The site on this target, an iron-containing redox enzyme family protein from Geodermatophilaceae, posed a problem of mixed chemistry. Its helices presented a strip of leucine, valine, isoleucine and proline, bordered by arginines and a few acidic and amide side chains. A binder had to cover the greasy strip while accommodating the polar groups around it.

Target sequence: MAPPSAGPTSSTTAESRRLRGILELALPVLLVQGRRLMGHPALRELYPRYLVLAHTKIRASVPLMETALAACRRLPDDPVAVLLADYLEHHVPEERGHDEWLLADLAAVGVAAEEVRAVVPSPSVAALVGAQYYWVQHVHPVGLLGYIGLLEGYPPAPEEIERMRTATGYGAEAFRTLLLHAELDPHHGAELDELLDALPLTDAQRNLVGLSAITSVQLAAAALQELLDRA

The starting design was an 84-residue minibinder with three helices: MEKEINKALREAIDLYKQIDFNDPDNTIEILERIIALYEQAVKVFSDDDDDDDDDDDENEEIVEIFSEFIERLEDFLEETKAER

Folding the sequences together gives this model.
């Protein structure tokens, strides 16, 4: 057994297990909307709109993480912020450019990059991203891990992506970003789990991460529901 | 049927907002209520499903989602009780 001075490990649920439990409390809300999309009779018309929605979320990720990293660097005596900064310094470069990849997928379905960049995000996406900025800048940057946990912890299965491709009739170029995330996100989820299990979270920080996770699932589901309701 | 899914999901969202993640008794209470909501949703869809062939496939996938997550939530509930 490891020395007891290694931190609080003996009788408590690991923080990564706790975050996944929290996300999974709410996750059916989002997954039902995902199944409505995949089974929608107008999926060919909806898929470009779904990719635009996805772009409005993904393009916010690097700016959010850079803001969180800057916040961490202003807290050099905070052991949570120090560990989080190290994670973000590694993770930000890996996330850079994913919004550009998605623009290529969108071009394959006939949507011009300039049109996509000009889209004003929906109210639910604006709230999803805006809540993260508020918590990162005004409470603690660790709250962003609830958001990242959703985005990287539950990638779509490759067979689900193939069903969408078949149903829409679009070429493989329209699905490259989704497939890359399905391949990459299990590794990113494991890195997040390792970070969480090492973080000496305070009670307030633990509640913030949980609130961030639940809010992220709720607002991601609302964004998708809004798209589906307009169809 | 979609009305019953949406009702259960709205009620679950309201319960999620009441969780204090540092209070095991509160977490256990809310988990039990959410599990009951999802169990009720599964029961309603399982009982009503054979009157439309396209809706049957979609409903089966929704039941599978809820059933899988009921199992995961029961595991989390047991773990939370063991830590109390």
């Amino acid at each position: 057994m490891a020395p007891p001075s290694a931190g609080p490990t003996s009788s408590t649920t690991a923080e990564s297990r706790r975050l996944r439990g929290i996300l999974e409390l709410a996750l059916p809300v989002l997954l039902v909307q995902g199944r409505r999309l995949m089974g929608h009779p107008a999926l060919r018309e909806l898929y470009p709109r779904y990719l635009v929605l996805a772009h409005t979320k993904i393009r916010a990720s690097v700016p959010l993480m850079e803001t969180a990293l800057a916040a961490c660097r202003r807290l050099p005596d905070d052991p949570v912020a120090v560990l989080l900064a190290d994670y973000l310094e590694h993770h930000v470069p890996e996330e850079r450019g994913h919004d550009e990849w998605l623009l290529a997928d969108l071009a394959a379905v006939g949507v011009a990059a300039e049109e996509v960049r000009a889209v004003v995000p929906s109210p639910s996406v604006a709230a999803l991203v805006g809540a993260q900025y508020y918590w990162v800048q005004h409470v603690h940057p660790v709250g962003l891990l609830g958001y990242i946990g959703l985005l990287e912890g539950y990638p779509p299965a490759p067979e689900e992506i193939e069903r969408m491709r078949t149903a829409t009739g679009y070429g493989a170029e329209a699905f490259r970003t989704l497939l890359l995330h399905a391949e990459l996100d299990p590794h990113h989820g494991a890195e997040l789990d390792e970070l969480l299990d090492a973080l000496p979270l305070t009670d307030a920080q633990r509640n913030l991460v949980g609130l961030s996770a639940i809010t992220s699932v709720q607002l991601a589901a609302a964004a998708l529901q809004e798209l589906l309701d307009r169809a | 049927m979609e009305k019953e899914i949406n009702k259960a999901l709205r009620e679950a969202i309201d319960l999620y907002k009441q969780i204090d993640f540092n209070d095991p008794d509160n977490t256990i209470e809310i988990l039990e209520r959410i599990i009951a909501l999802y169990e009720q949703a599964v029961k309603v869809f399982s009982d009503d499903d054979d009157d439309d062939d396209d809706d049957d496939d979609e409903n089966e996938e929704i039941v599978e989602i809820f059933s899988e997550f009921i199992e995961r939530l029961e595991d989390f509930l047991e773990e939370t009780k063991a830590e109390r």

All structures were computer models, and every effect on binding was a prediction from their interfaces, with nothing measured. Each round altered the best design so far, called the parent, and was compared with it.

## Round 1: F69L and E79R

Together, F69L and E79R in the binder's third helix were predicted to diminish binding. Phe69 had spread across the target's Glu24, Leu27, Pro28 and Leu31, whereas the smaller leucine reached only Pro28. Glu79 had formed a salt bridge with target Arg17, and arginine found no lasting partner. Lost packing and reversed charge were both plausible causes, and neither change was kept.

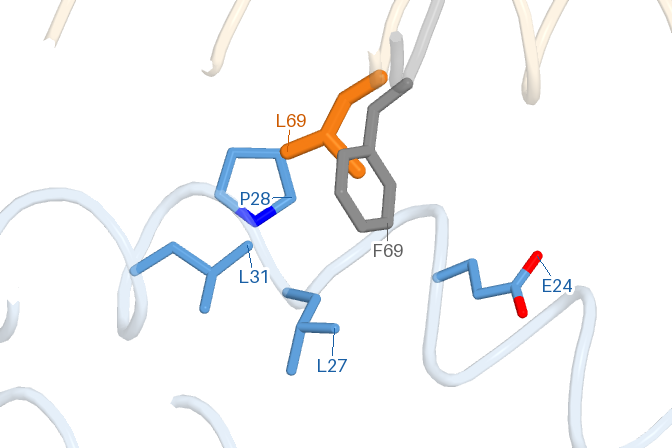
F69L beside target Glu24, Leu27, Pro28 and Leu31, with the old side chain in gray, the new in orange and target residues in blue. Each close-up shows one of several predicted models, with close polar atoms joined by dashes; a bond that most other predictions lack is treated as absent in the text.

## Round 2: L73A and E83K

The combination of L73A and E83K, also in the third helix, was predicted to diminish binding. Alanine still touched target Leu25, though with less surface to offer. Lysine gave up Glu83's hydrogen bonds to target Thr13 and placed a positive charge near target Arg18. Repulsion may have contributed, but the two effects could not be separated. The parent stayed.

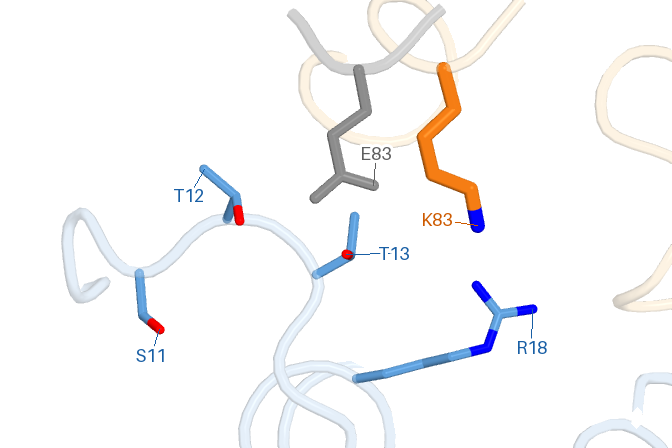
E83K with target Ser11, Thr12, Thr13 and Arg18.

## Round 3: N22S

N22S, in the loop after the binder's first helix, was predicted to boost binding. Asn22 had hydrogen-bonded to the target's Arg206, Asn207 and Asp203 backbone, while serine simply rested against Asp203. The contacts did not explain the gain, although exposed hydrogen bonds often add little because water competes for them. This design became the parent.

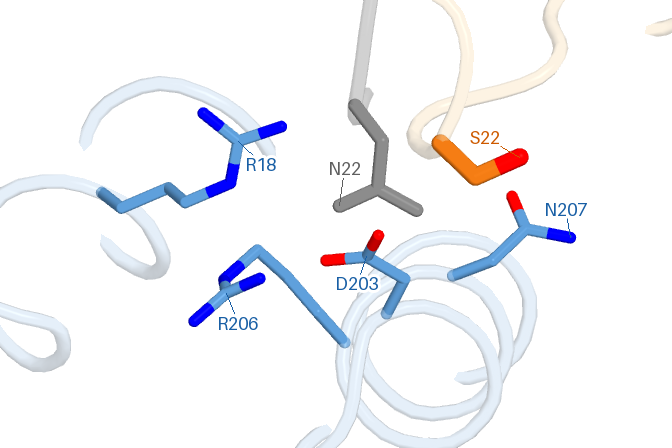
N22S with target Arg18, Asp203, Arg206 and Asn207.

## Round 4: R72K

Predicted binding diminished with R72K. From the binder's third helix, Arg72 had made a salt bridge with target Glu24. Lysine carried the same charge but only lay against that residue. Its shorter reach may have prevented the pairing in this parent, and the change was dropped.

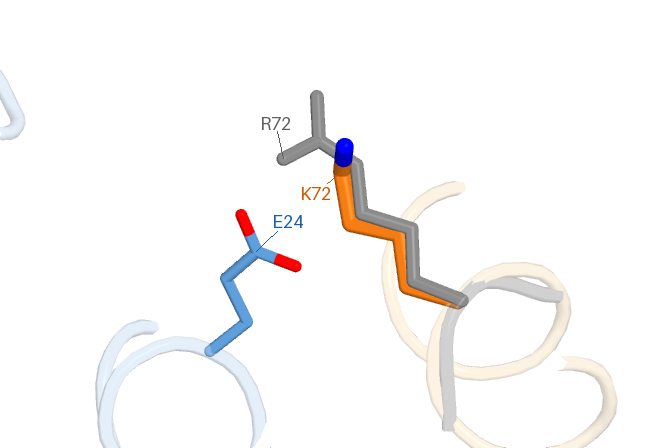
R72K beside target Glu24.

## Round 5: E2M

E2M, at the start of the binder's first helix, was predicted to diminish binding. Glu2 had only grazed target Arg36, and methionine made no consistent contact. The binder shifted, with its Ile13 trading target Gln218 for Ile214 and its Tyr16 leaving target Ala26 and the Leu25 backbone. The local contacts gave little reason for this movement, and Glu2 was retained.

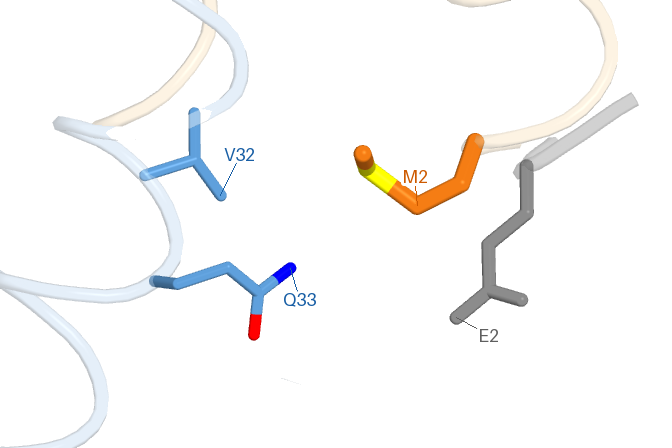
E2M near target Val32 and Gln33, with the old binder laid onto the new pose.

## Round 6: R72M

With R72M, binding was again predicted to diminish. Uncharged methionine could not replace the salt bridge to target Glu24 and had no stable contact of its own. The pose moved, and binder Phe21 lost its backbone hydrogen bond to target Asn207. A greasy side chain seemed a poor match for this acidic neighbor, so the parent stood.

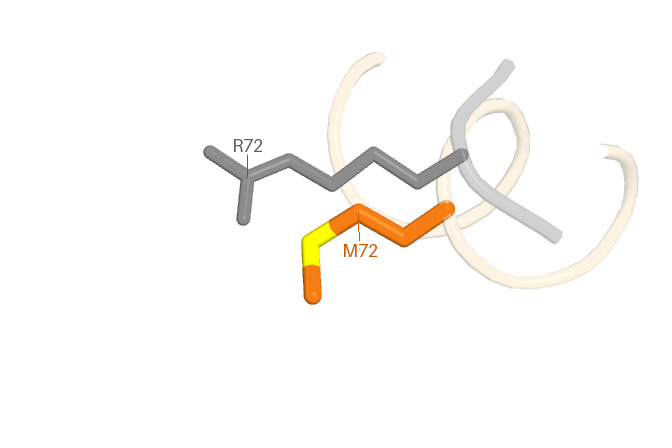
R72M, with the old binder laid onto the new pose and no target residue close enough to draw.

## Round 7: F76H

F76H left predicted binding essentially unchanged. Phe76, in the binder's third helix, had covered target Arg18, Gly21 and Ile22, while the more polar histidine leaned on Arg17. Because the binder adopted a different pose, this was weak evidence that the two rings were interchangeable. Phenylalanine remained.

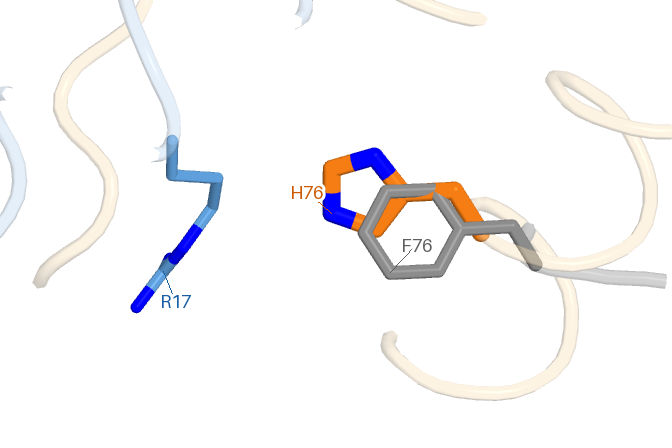
F76H beside target Arg17, with the old binder laid onto the new pose.

## Round 8: E61Q

E61Q, early in the binder's third helix, was predicted to diminish binding. Glu61 had formed a salt bridge with target Arg35, which glutamine merely brushed. Since the two side chains were nearly the same shape, the missing negative charge was the likely cause. The change was discarded.

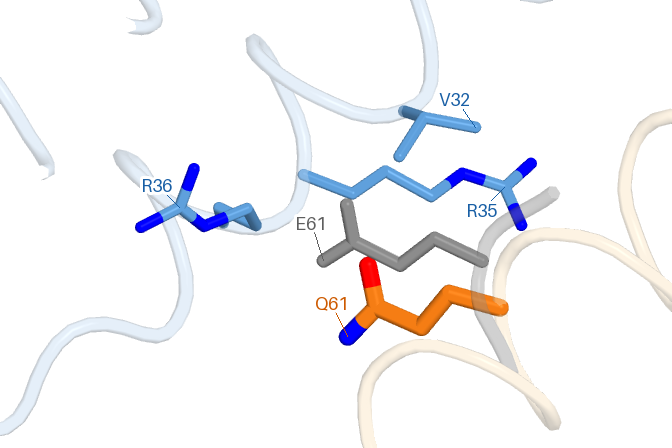
E61Q with target Val32, Arg35 and Arg36.

## Round 9: Y16M

Y16M, in the binder's first helix, was predicted to boost binding greatly. Tyr16 had packed against target Leu25, Ala26 and Ile214 and hydrogen-bonded to the Leu25 backbone. Methionine kept only the packing with Leu25 and Ala26, so added contacts could not account for the gain. A flexible, nonpolar chain may have fitted this greasy spot better than a rigid ring with a hydroxyl to bury. The new parent carried Met16 and Ser22.

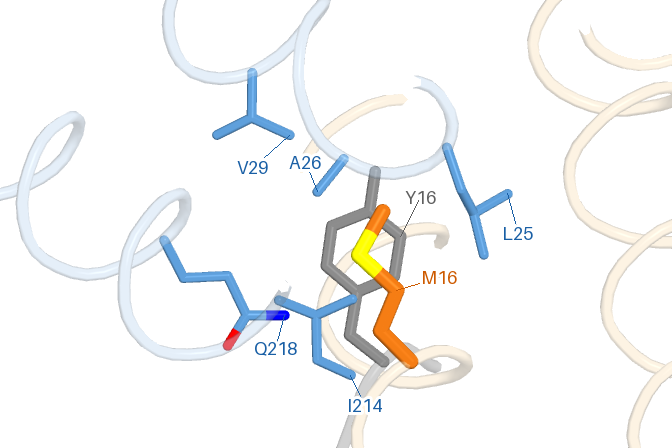
Y16M among target Leu25, Ala26, Val29, Ile214 and Gln218.

## Round 10: L31K and Y38M

Making L31K and Y38M together in the binder's second helix was predicted to diminish binding sharply. Binder Leu31 had touched target Leu25, while Tyr38 had hydrogen-bonded to that residue's backbone and packed against Pro28. Neither replacement held a contact, and binder Phe21 also lost target Leu211 and Ile214. Either a charge beside the hydrophobic strip or the loss of the tyrosine could have been responsible. Both changes were set aside.

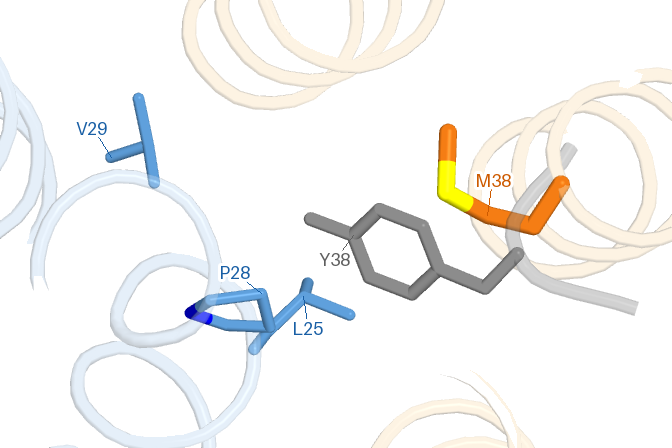
Y38M with target Leu25, Pro28 and Val29.

## Round 11: F21H

F21H, in the binder's loop, was predicted to diminish binding. Phe21 had nestled among target Ile22, Asn207, Gly210, Leu211 and Ile214. Histidine preserved the backbone hydrogen bond to Asn207 and touched Arg206, but lost Leu211 and Ile214. The smaller, polar ring probably filled this largely hydrophobic pocket less well, and it was not kept.

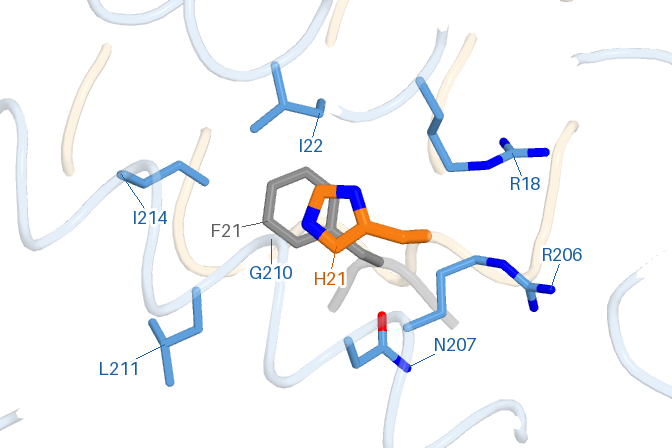
F21H among target Arg18, Ile22, Arg206, Asn207, Gly210, Leu211 and Ile214.

## Round 12: Y38M and E83Y

Pairing Y38M with E83Y diminished predicted binding by a wide margin. Met38 again lost the tyrosine's hold on target Leu25 and Pro28. Tyr83 only skimmed target Ser11 and Thr13, where glutamate had hydrogen-bonded to Thr13 and paired with Arg18. The pose also shifted, and the parent was retained. Y38M was common to this round and round 10, which cast suspicion on it, but it was never tried alone.

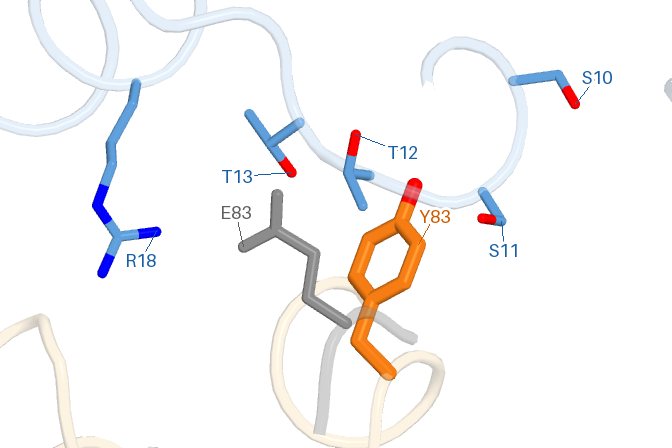
E83Y with target Ser10, Ser11, Thr12, Thr13 and Arg18.

## Round 13: S22N

S22N, which restored the original loop residue, was predicted to diminish binding. Serine had only touched target Asp203, whereas asparagine regained hydrogen bonds to its backbone and to Arg206. Meanwhile, binder Phe21 lost target Leu211 and binder Phe76 lost target Ile22, so those bonds may have come at the expense of packing. Serine stayed, having now been favored in both directions.

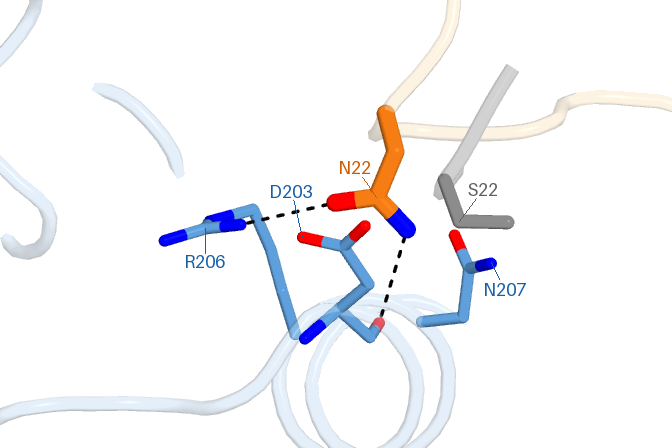
S22N with target Asp203, Arg206 and Asn207.

## Round 14: I34E and L73Q

I34E in the binder's second helix and L73Q in its third were jointly predicted to diminish binding. Both old side chains had packed against target Leu25. Both new ones still did, and Gln73 added hydrogen bonds to the target backbone at Glu24 and Leu25. Those bonds may not have repaid the cost of removing water from polar groups beside a leucine. Neither change was isolated or carried forward.

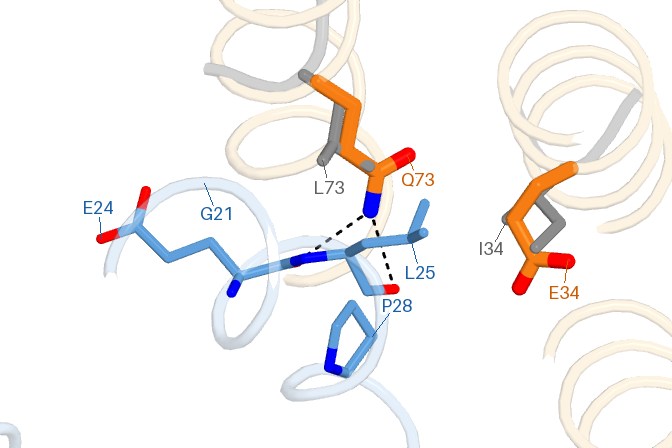
L73Q and I34E with target Gly21, Glu24, Leu25 and Pro28.

## Round 15: I65G

I65G made no appreciable difference to predicted binding. Ile65, in the binder's third helix, had contacted target Pro28, Leu31 and Arg35, while glycine scarcely reached Leu31. Binder Phe66 picked up a contact with target Leu31, perhaps compensating. The parent kept isoleucine, which is also generally more stable in a helix than glycine.

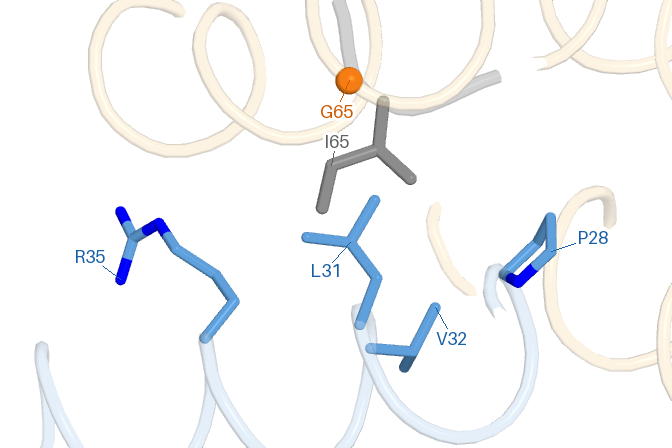
I65G with target Pro28, Leu31, Val32 and Arg35.

## Round 16: F69Y and R72K

F69Y and R72K together were predicted to boost binding. Tyr69 preserved the ring's packing against target Glu24, Leu27, Pro28 and Leu31, while Lys72 again replaced the Glu24 salt bridge with simple contact. Elsewhere, binder Asn6 gained a hydrogen bond to target Arg36 and binder Ile62 met target Val32. R72K alone had diminished predicted binding, making the tyrosine a tempting explanation. However, that earlier parent lacked Met16, and F69Y was never tested separately. Both changes entered the parent.

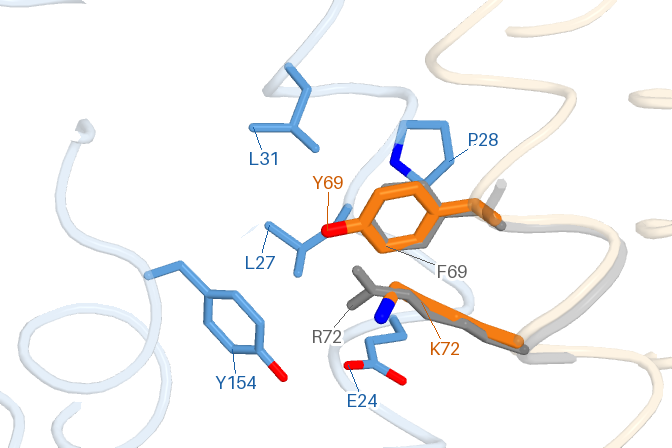
F69Y and R72K with target Glu24, Leu27, Pro28, Leu31 and Tyr154.

## Round 17: L9F

L9F, in the binder's first helix, was predicted to diminish binding. Leu9 had sat against target Val29 and Val32, and phenylalanine extended this contact to Pro28. However, binder Asn6 lost its hydrogen bond to target Arg36, and binder Phe21 and Phe66 lost target Leu211 and Val32, respectively. The bulkier ring may have disturbed the surrounding fit, and leucine was retained.

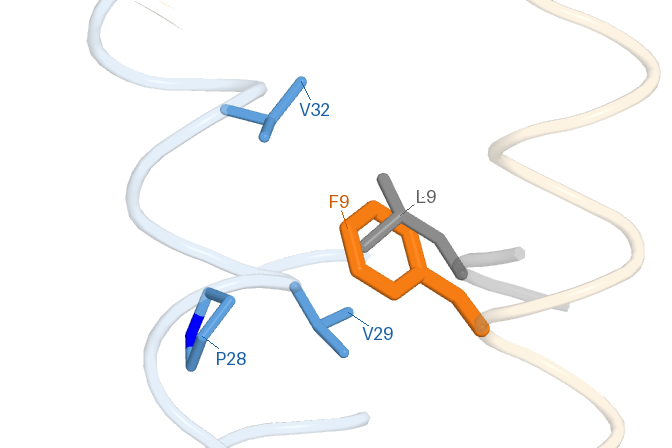
L9F against target Pro28, Val29 and Val32.

## What the target favored

The best design came from round 16 and carried Y16M, N22S, F69Y and R72K. Its interface was modelled with confidence, and it was predicted to bind far better than the starting design.

Final sequence: MEKEINKALREAIDLMKQIDFSDPDNTIEILERIIALYEQAVKVFSDDDDDDDDDDDENEEIVEIFSEYIEKLEDFLEETKAER

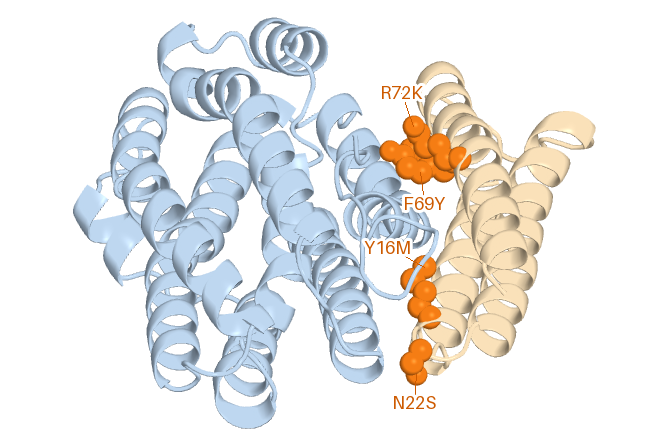
The final complex, with the target in pale blue, the binder in pale orange and side chains that differ from the start as orange spheres.

The predictions favored well-fitted nonpolar side chains along the target's strip from Leu25 to Val32. On the binder, that meant methionine over tyrosine at position 16 and leucine over phenylalanine at 9. Phe21 suited the neighboring pocket lined by target Ile22, Leu211 and Ile214, with a small serine beside it at 22. Paired changes also supported keeping an aromatic ring at 69, Tyr38 against the target's Leu25 backbone, and hydrophobic residues at 31, 34 and 73 around its side chain. Position 65 appeared more tolerant.

At the rim, the predictions favored acidic binder residues facing target arginines, most clearly Glu61 opposite Arg35 and, less certainly, Glu79 and Glu83 opposite Arg17 and Arg18. Position 72 was best left positive near target Glu24, with lysine favored only in a design that also held Tyr69 and Met16. The changes to avoid were those that removed or reversed the rim's charges, put polar groups against the hydrophobic surface, or added bulk or hydrogen bonds at the cost of neighboring packing.